The target is a twin-arginine translocation pathway signal protein from Pseudomonadota, or possibly one domain of it: MPKFVISRRQFCAVAAAAALARPLSAFAKPIQGPSSIEALLERARHALAIHGSRIARDDVIGLVDFGAPSHQPRFHIIELATGRAERVLVAHGRGSDPAHSGWLRSFSNQPGSKASSAGAYLTGALYEGQHGRSRRLIGLDESNSNAEARALVIHAADYVSPAMVTRFGKIGRSEGCLAVAAADRETVLDRLGPGRLIYVDKA

The starting binder is a nanobody, numbered sequentially along its chain: QVQLVESGGGLVRTGGSLRLSCAASGSDGVIVSVKWYRQAPGLQREWIATIYFDGSTEYASSVEGRFTGSRENEETVYLYLNNLEPEDTAVYYCEVSLMFDDDDYWGQGTQVTVSS

Folding the sequences together gives this model.
Amino acid sequence: MPKFVISRRQFCAVAAAAALARPLSAFAKPIQGPSSIEALLERARHALAIHGSRIARDDVIGLVDFGAPSHQPRFHIIELATGRAERVLVAHGRGSDPAHSGWLRSFSNQPGSKASSAGAYLTGALYEGQHGRSRRLIGLDESNSNAEARALVIHAADYVSPAMVTRFGKIGRSEGCLAVAAADRETVLDRLGPGRLIYVDKA
Amino acid sequence: QVQLVESGGGLVRTGGSLRLSCAASGSDGVIVSVKWYRQAPGLQREWIATIYFDGSTEYASSVEGRFTGSRENEETVYLYLNNLEPEDTAVYYCEVSLMFDDDDYWGQGTQVTVSS
């Protein structure tokens, strides 16, 4: 599992690189990763403030950047005091990417959509389900208010792995759950225990 | 469309070996994973092994050390059953997940019978 450390320099260094920007580089590969992460982290901190009465632990959060393609480790586990982060692969819902392009196209909160839904999630109880050990997710925003009714969870999935990325340039899709690789499951479930924020969006 | 071919069962004496095979064919026959289950008469279906896309494996404690799963290629997975005991008598099923198909596929099962 590739792990990255997010520093204050990484959050700010993208702005300095943009000052030297070549106009045509924006078409091929925009610098969305560090800039995208900075914007999403600010939204996540805002969500912590809004939902503070429900979020018992704010030292470690999850941050899912669905603006990045599925082949990138885009589920960030961030220690807020230090800026230290781990990044893992995570699938988006098939209803969010019907063509299986590897890119999320849209969010939906609708039951039966099989789509990912954006917003703040509260991590809930751990249980043993059809996919093994899984973490329940509670939607805190109107955009994901159906998370419990849709049975959205964090779980491991066979269709998420570095080998899939190497072979296909993308991973499989869930039905809206946050599906991670089996190799990453224990780390994700342990670091994002109950009472924590996972913020899901795209910049 | 995908066609699943399951084979390799049969009758064997205690201590014997068999090789079960689970193969997907057709335009979308790229196997993501295979899960092997077995069901003895009167018992609940038991998960026994998983073979992942990268070739890594997991086993139930009841078969670890005796059964070995392997990927032959993207379309074919084997389960080697070694040192078979009468308690291994069951119908063995593979459940196949495919990269380009939204459905999981089940074989009809293959009988393994271990005589004492």

The binder's F53, in CDR2, rests against the target's helical residues A163, M164, R167 and F168, and framework E74 pairs with R167. Binder residues V30, M99 and F100 also touch F168. The target's D158, in a loop, meets the binder's V32, S33, K35 and Y52, while D102 in CDR3 forms salt bridges with the target's R94 and R173.

All structures and outcomes here come from computation, and none is measured. Each mutant is compared with the baseline, the best design so far. Substitutions are always in the binder.

What happens with V to E at position 30, F to R at 53 and D to K at 102?

Result: The modelled interface deteriorates sharply, and no reliable pose emerges. Charges replace hydrophobic groups beside the target's F168, and lysine replaces an acid that paired with target arginines. Any of these could be responsible.

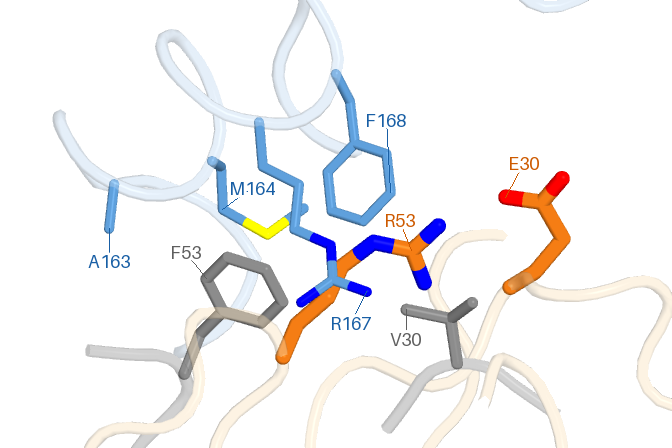
Substitutions at 53 and 30 with A163, M164, R167 and F168; old side chains are gray, new ones orange and target residues blue. The close-ups each come from a single predicted structure, whose polar contacts are dashed; only those that persist from model to model count as bonds in the text.

What about F to I at position 53 alone?

Result: This is predicted to impair binding, and the binder's placement becomes uncertain. Isoleucine is hydrophobic too, but probably cannot cover the target's helix as the flat phenyl ring does.

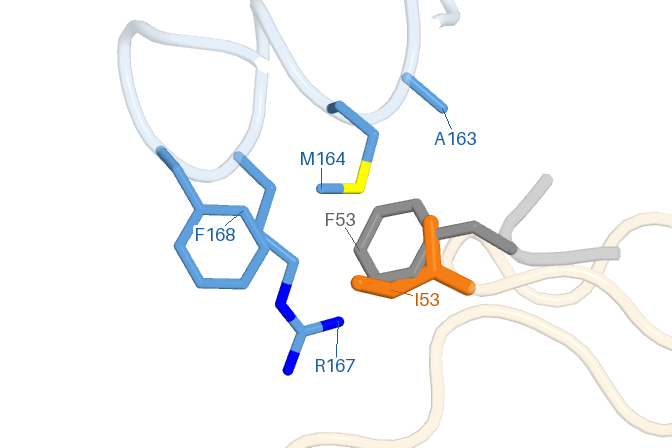
F to I at 53, with the target's A163, M164, R167 and F168.

How does Y to R at position 52, in CDR2, fare?

Result: The modelled interface improves. Tyrosine only rested against the target's D158. Arginine keeps that contact, adds a salt bridge to it and reaches A182, so complementary charge is a likely reason. This mutant becomes the baseline.

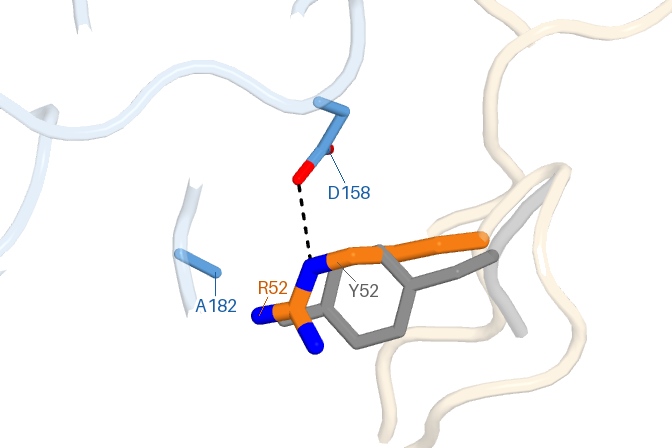
Y to R at 52, with the target's D158 and A182.

What follows from V to L at position 32, F to Y at 53 and D to S at 102?

Result: Predicted binding is much impaired, with no dependable pose. Leucine adds bulk where valine met the target's D158, Y159 and M164, tyrosine adds a hydroxyl against the helix, and serine cannot form salt bridges. Their effects cannot be separated.

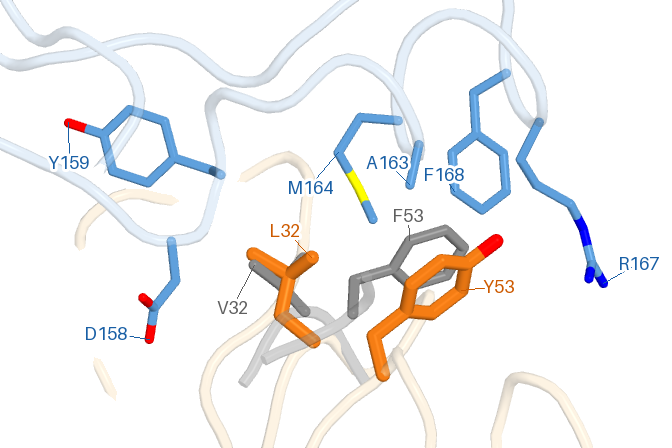
Substitutions at 53 and 32, with the target's D158, Y159, A163, M164, R167 and F168.

And F to S at position 53, F to W at 100 and D to N at 102?

Result: The modelled interface deteriorates greatly, leaving the pose unresolved. One ring touching the target's F168 disappears, another grows, and the charge facing R94 and R173 is lost. Each may contribute.

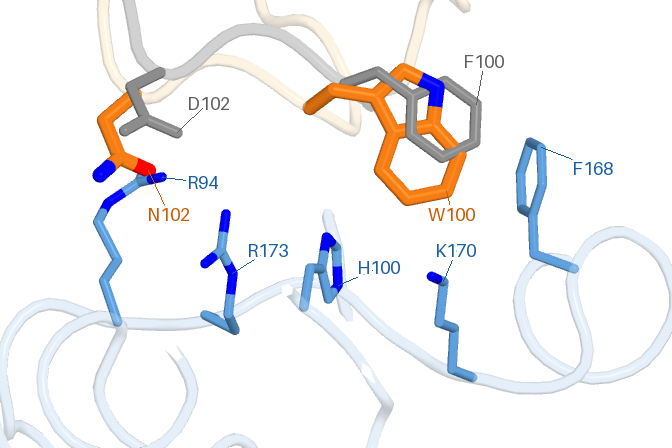
Substitutions at 102 and 100, overlaid on the earlier pose, with the target's R94, H100, F168, K170 and R173.

What comes of V to A at position 32, M to R at 99 and F to Y at 100?

Result: Together they are predicted to improve binding. A32 retains the target's D158 and Y159 but gives up M164. R99 keeps M164 and F168 while losing H100 and K170. Y100 trades contact with F168 for a hydrogen bond between its backbone and that of R173.

Nearby in CDR3, D101 takes over the salt bridge to the target's R94, while D102 leaves both arginines to hydrogen-bond with Y159. This rearrangement may explain the gain, though no single substitution can be credited. All three enter the baseline.

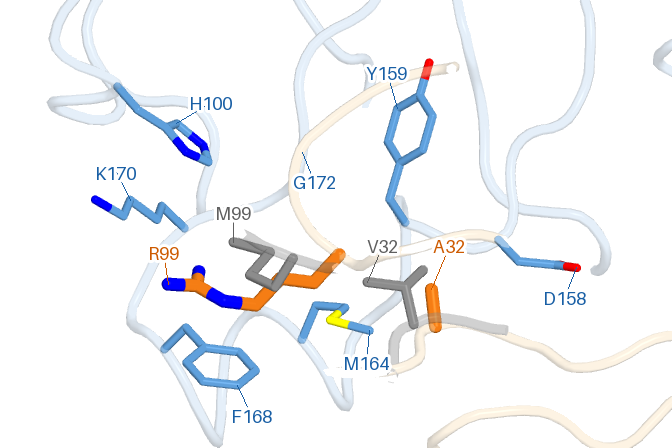
Substitutions at 99 and 32, with the target's H100, D158, Y159, M164, F168, K170 and G172.

What does F to S at position 53 do by itself?

Result: It is predicted to impair binding severely, and no trustworthy pose is found. Small, polar serine presumably leaves the target's M164 and F168 poorly covered. As with isoleucine, losing the ring appears costly.

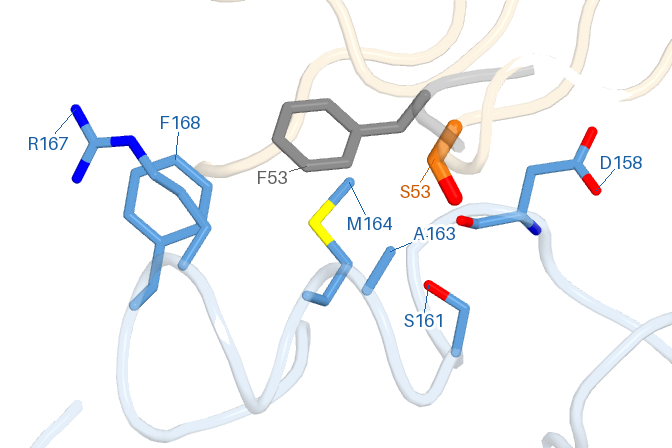
F to S at 53, overlaid on the earlier pose, with the target's A163, M164, R167 and F168.

How about S to R at position 33, Y to L at 100 and D to S at 102?

Result: The modelled interface deteriorates markedly, and the binder has no settled placement. In the baseline, S33 hydrogen-bonds to the target's D158, Y100 to R173 and D102 to Y159. Arginine may be too large for position 33 despite its suitable charge, but this mutant does not isolate that.

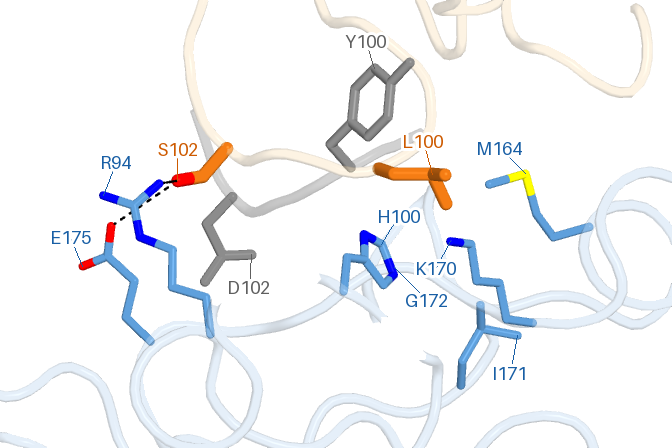
Substitutions at 102 and 100, with target residues including R94, H100 and E175.

What is the effect of Y to E at position 100?

Result: The modelled interface is essentially unchanged. In place of tyrosine's backbone pairing with the target's R173, glutamate forms a salt bridge to it and hydrogen bonds with R94 and H100. However, the binder's D101 loses its salt bridge to R94, while R99 and D102 approach like charges on the target, K170 and E175. Gains and losses seem to cancel, and the baseline keeps tyrosine.

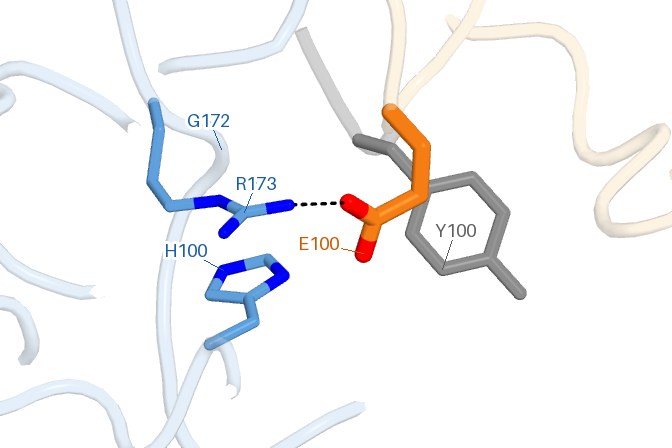
Y to E at 100, with the target's H100, G172 and R173.

What happens with R to E at position 52, L to V at 98 and D to Y at 102?

Result: A large loss of binding is predicted, with no credible pose. An acid replaces the salt-bridge partner of the target's D158, which probably causes repulsion. The other substitutions could matter too, since the binder's L98 grazed Y159 and D102 hydrogen-bonded to it.

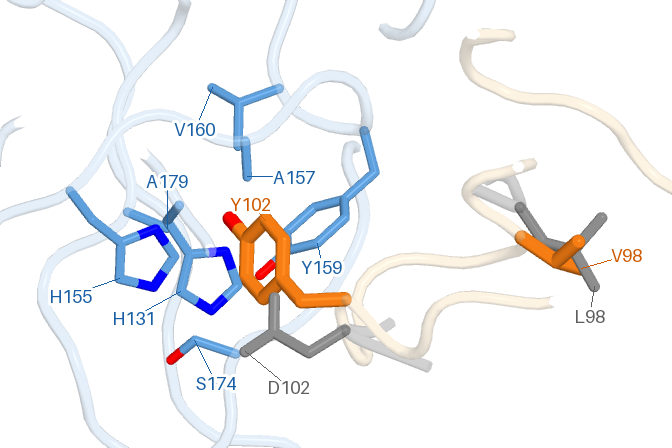
Substitutions at 102 and 98, overlaid on the earlier pose, with target residues including H131, H155 and Y159.

How does R to L at position 99 fare?

Result: The modelled interface deteriorates substantially. Leucine keeps arginine's contacts with the target's M164 and F168 and even adds I171. Yet the hydrogen bond from the binder's Y100 to R173 no longer joins backbone to backbone, and D102 moves against the target's acidic E175. Similar shifts were tolerated with glutamate at 100, so they explain this only partly. Branched leucine may suit the loop less well than flexible arginine.

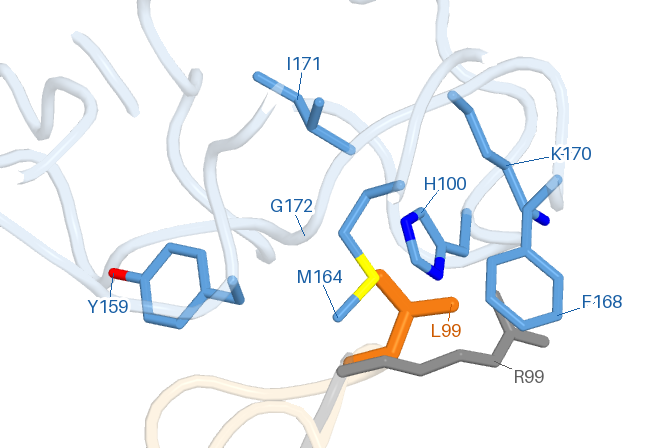
R to L at 99, with target residues including M164, F168 and I171.

And D to Y at position 103, further along CDR3?

Result: This is predicted to impair binding greatly. Aspartate lay near the target's like-charged E175, so replacing it might seem helpful. But tyrosine finds no lasting contact, and the binder's Y100 loses its backbone bond with R173. The aspartate may help hold the loop in shape.

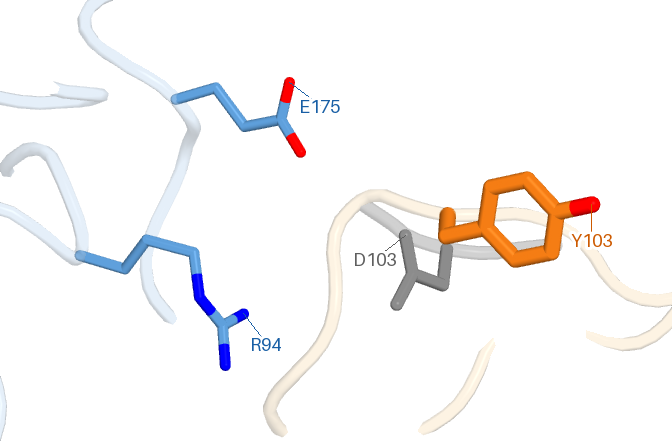
D to Y at 103, with the target's R94 and E175.

What comes of A to S at position 32, R to F at 52 and D to S at 54?

Result: The modelled interface deteriorates steeply, and the pose is uncertain. Phenylalanine cannot supply arginine's salt bridge to the target's D158, a plausible cause. Serine also adds polarity where A32 met D158 and Y159, while the binder's D54 only brushed A163.

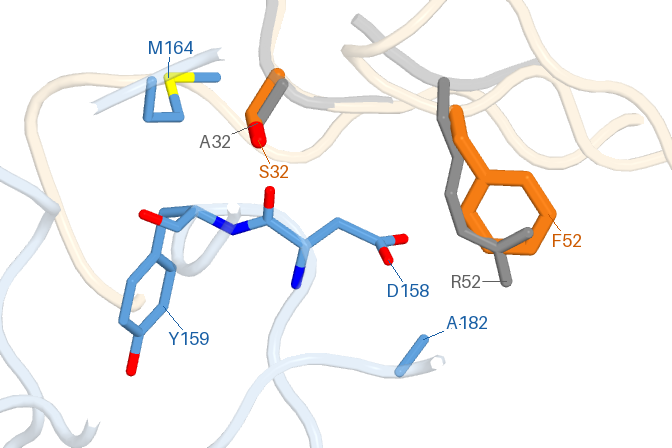
Substitutions at 32 and 52, overlaid on the earlier pose, with the target's D158, Y159, M164 and A182.

What does D to T at position 104 do?

Result: The modelled interface improves greatly. Neither residue touches the target consistently, so direct contacts do not explain the gain. Removing a charge from this acidic stretch of CDR3 might help the loop settle. The substitution joins the baseline.

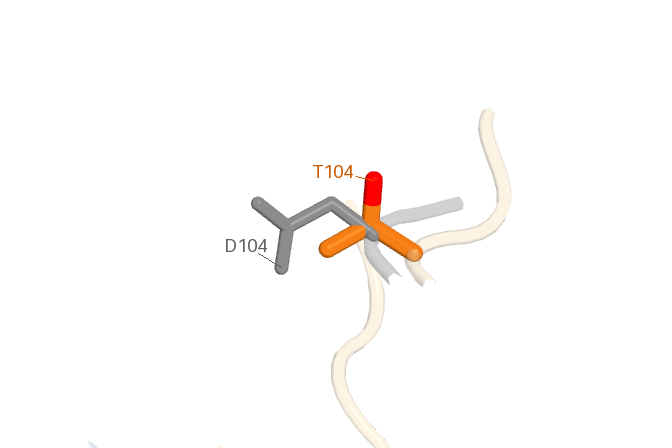
D to T at 104, with no target residue near enough to draw.

What about V to A at position 30, Y to L at 100 and D to S at 101?

Result: Predicted binding is strongly impaired. A30 loses valine's contact with the target's F168. L100 merely skims H100, G172 and R173, without the backbone bond, and S101 gives up the salt bridge to R94 for faint contacts. Any or all of these losses may matter.

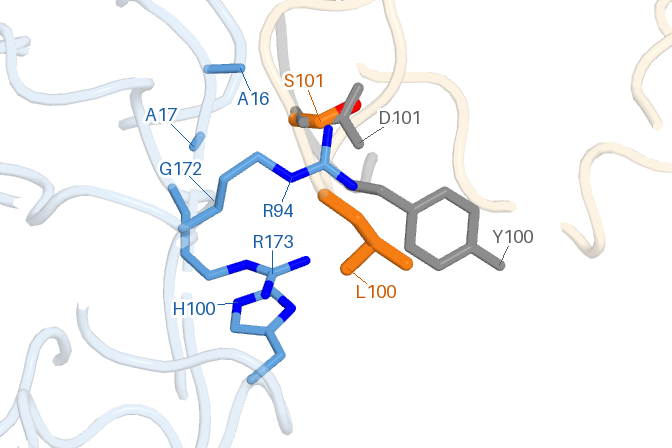
Substitutions at 101 and 100, with the old binder overlaid on the new pose and target residues including R94, H100 and R173.

The best design carries A32, R52, R99, Y100 and T104, and its confidently modelled interface is greatly improved over the start: QVQLVESGGGLVRTGGSLRLSCAASGSDGVIASVKWYRQAPGLQREWIATIRFDGSTEYASSVEGRFTGSRENEETVYLYLNNLEPEDTAVYYCEVSLRYDDDTYWGQGTQVTVSS

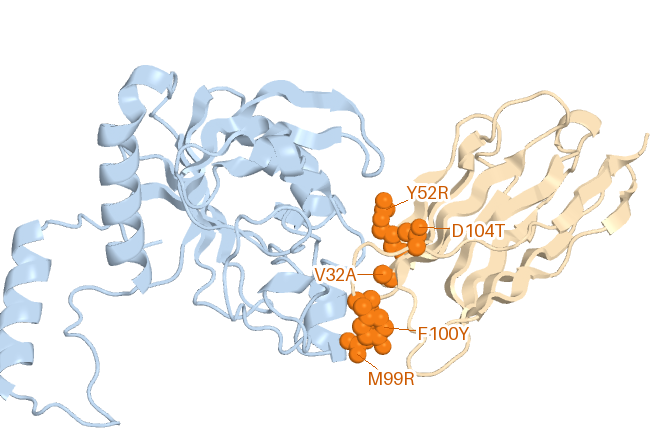
The final complex, with the target pale blue, the binder pale orange and side chains that differ from the start as orange spheres.

For this target, the predictions favor phenylalanine at binder position 53 against the helix bearing M164 and F168, flanked in the model by V30, R99 and the salt bridge from E74 to R167. They favor arginine at 52 to pair with the target's D158, alongside small residues at 32 and 33. In CDR3, the binder's D101 and D103 pair with the target's R94, D102 meets Y159 and H131, and tyrosine or glutamate at 100 engages R173. Neutral threonine is preferred to aspartate at 104.

The predictions argue against isoleucine or serine at 53, leucine at 99 and tyrosine at 103. Removing the positive charge at 52 or the acids at 101 and 102 also looks risky, though those changes appear only in combination with others.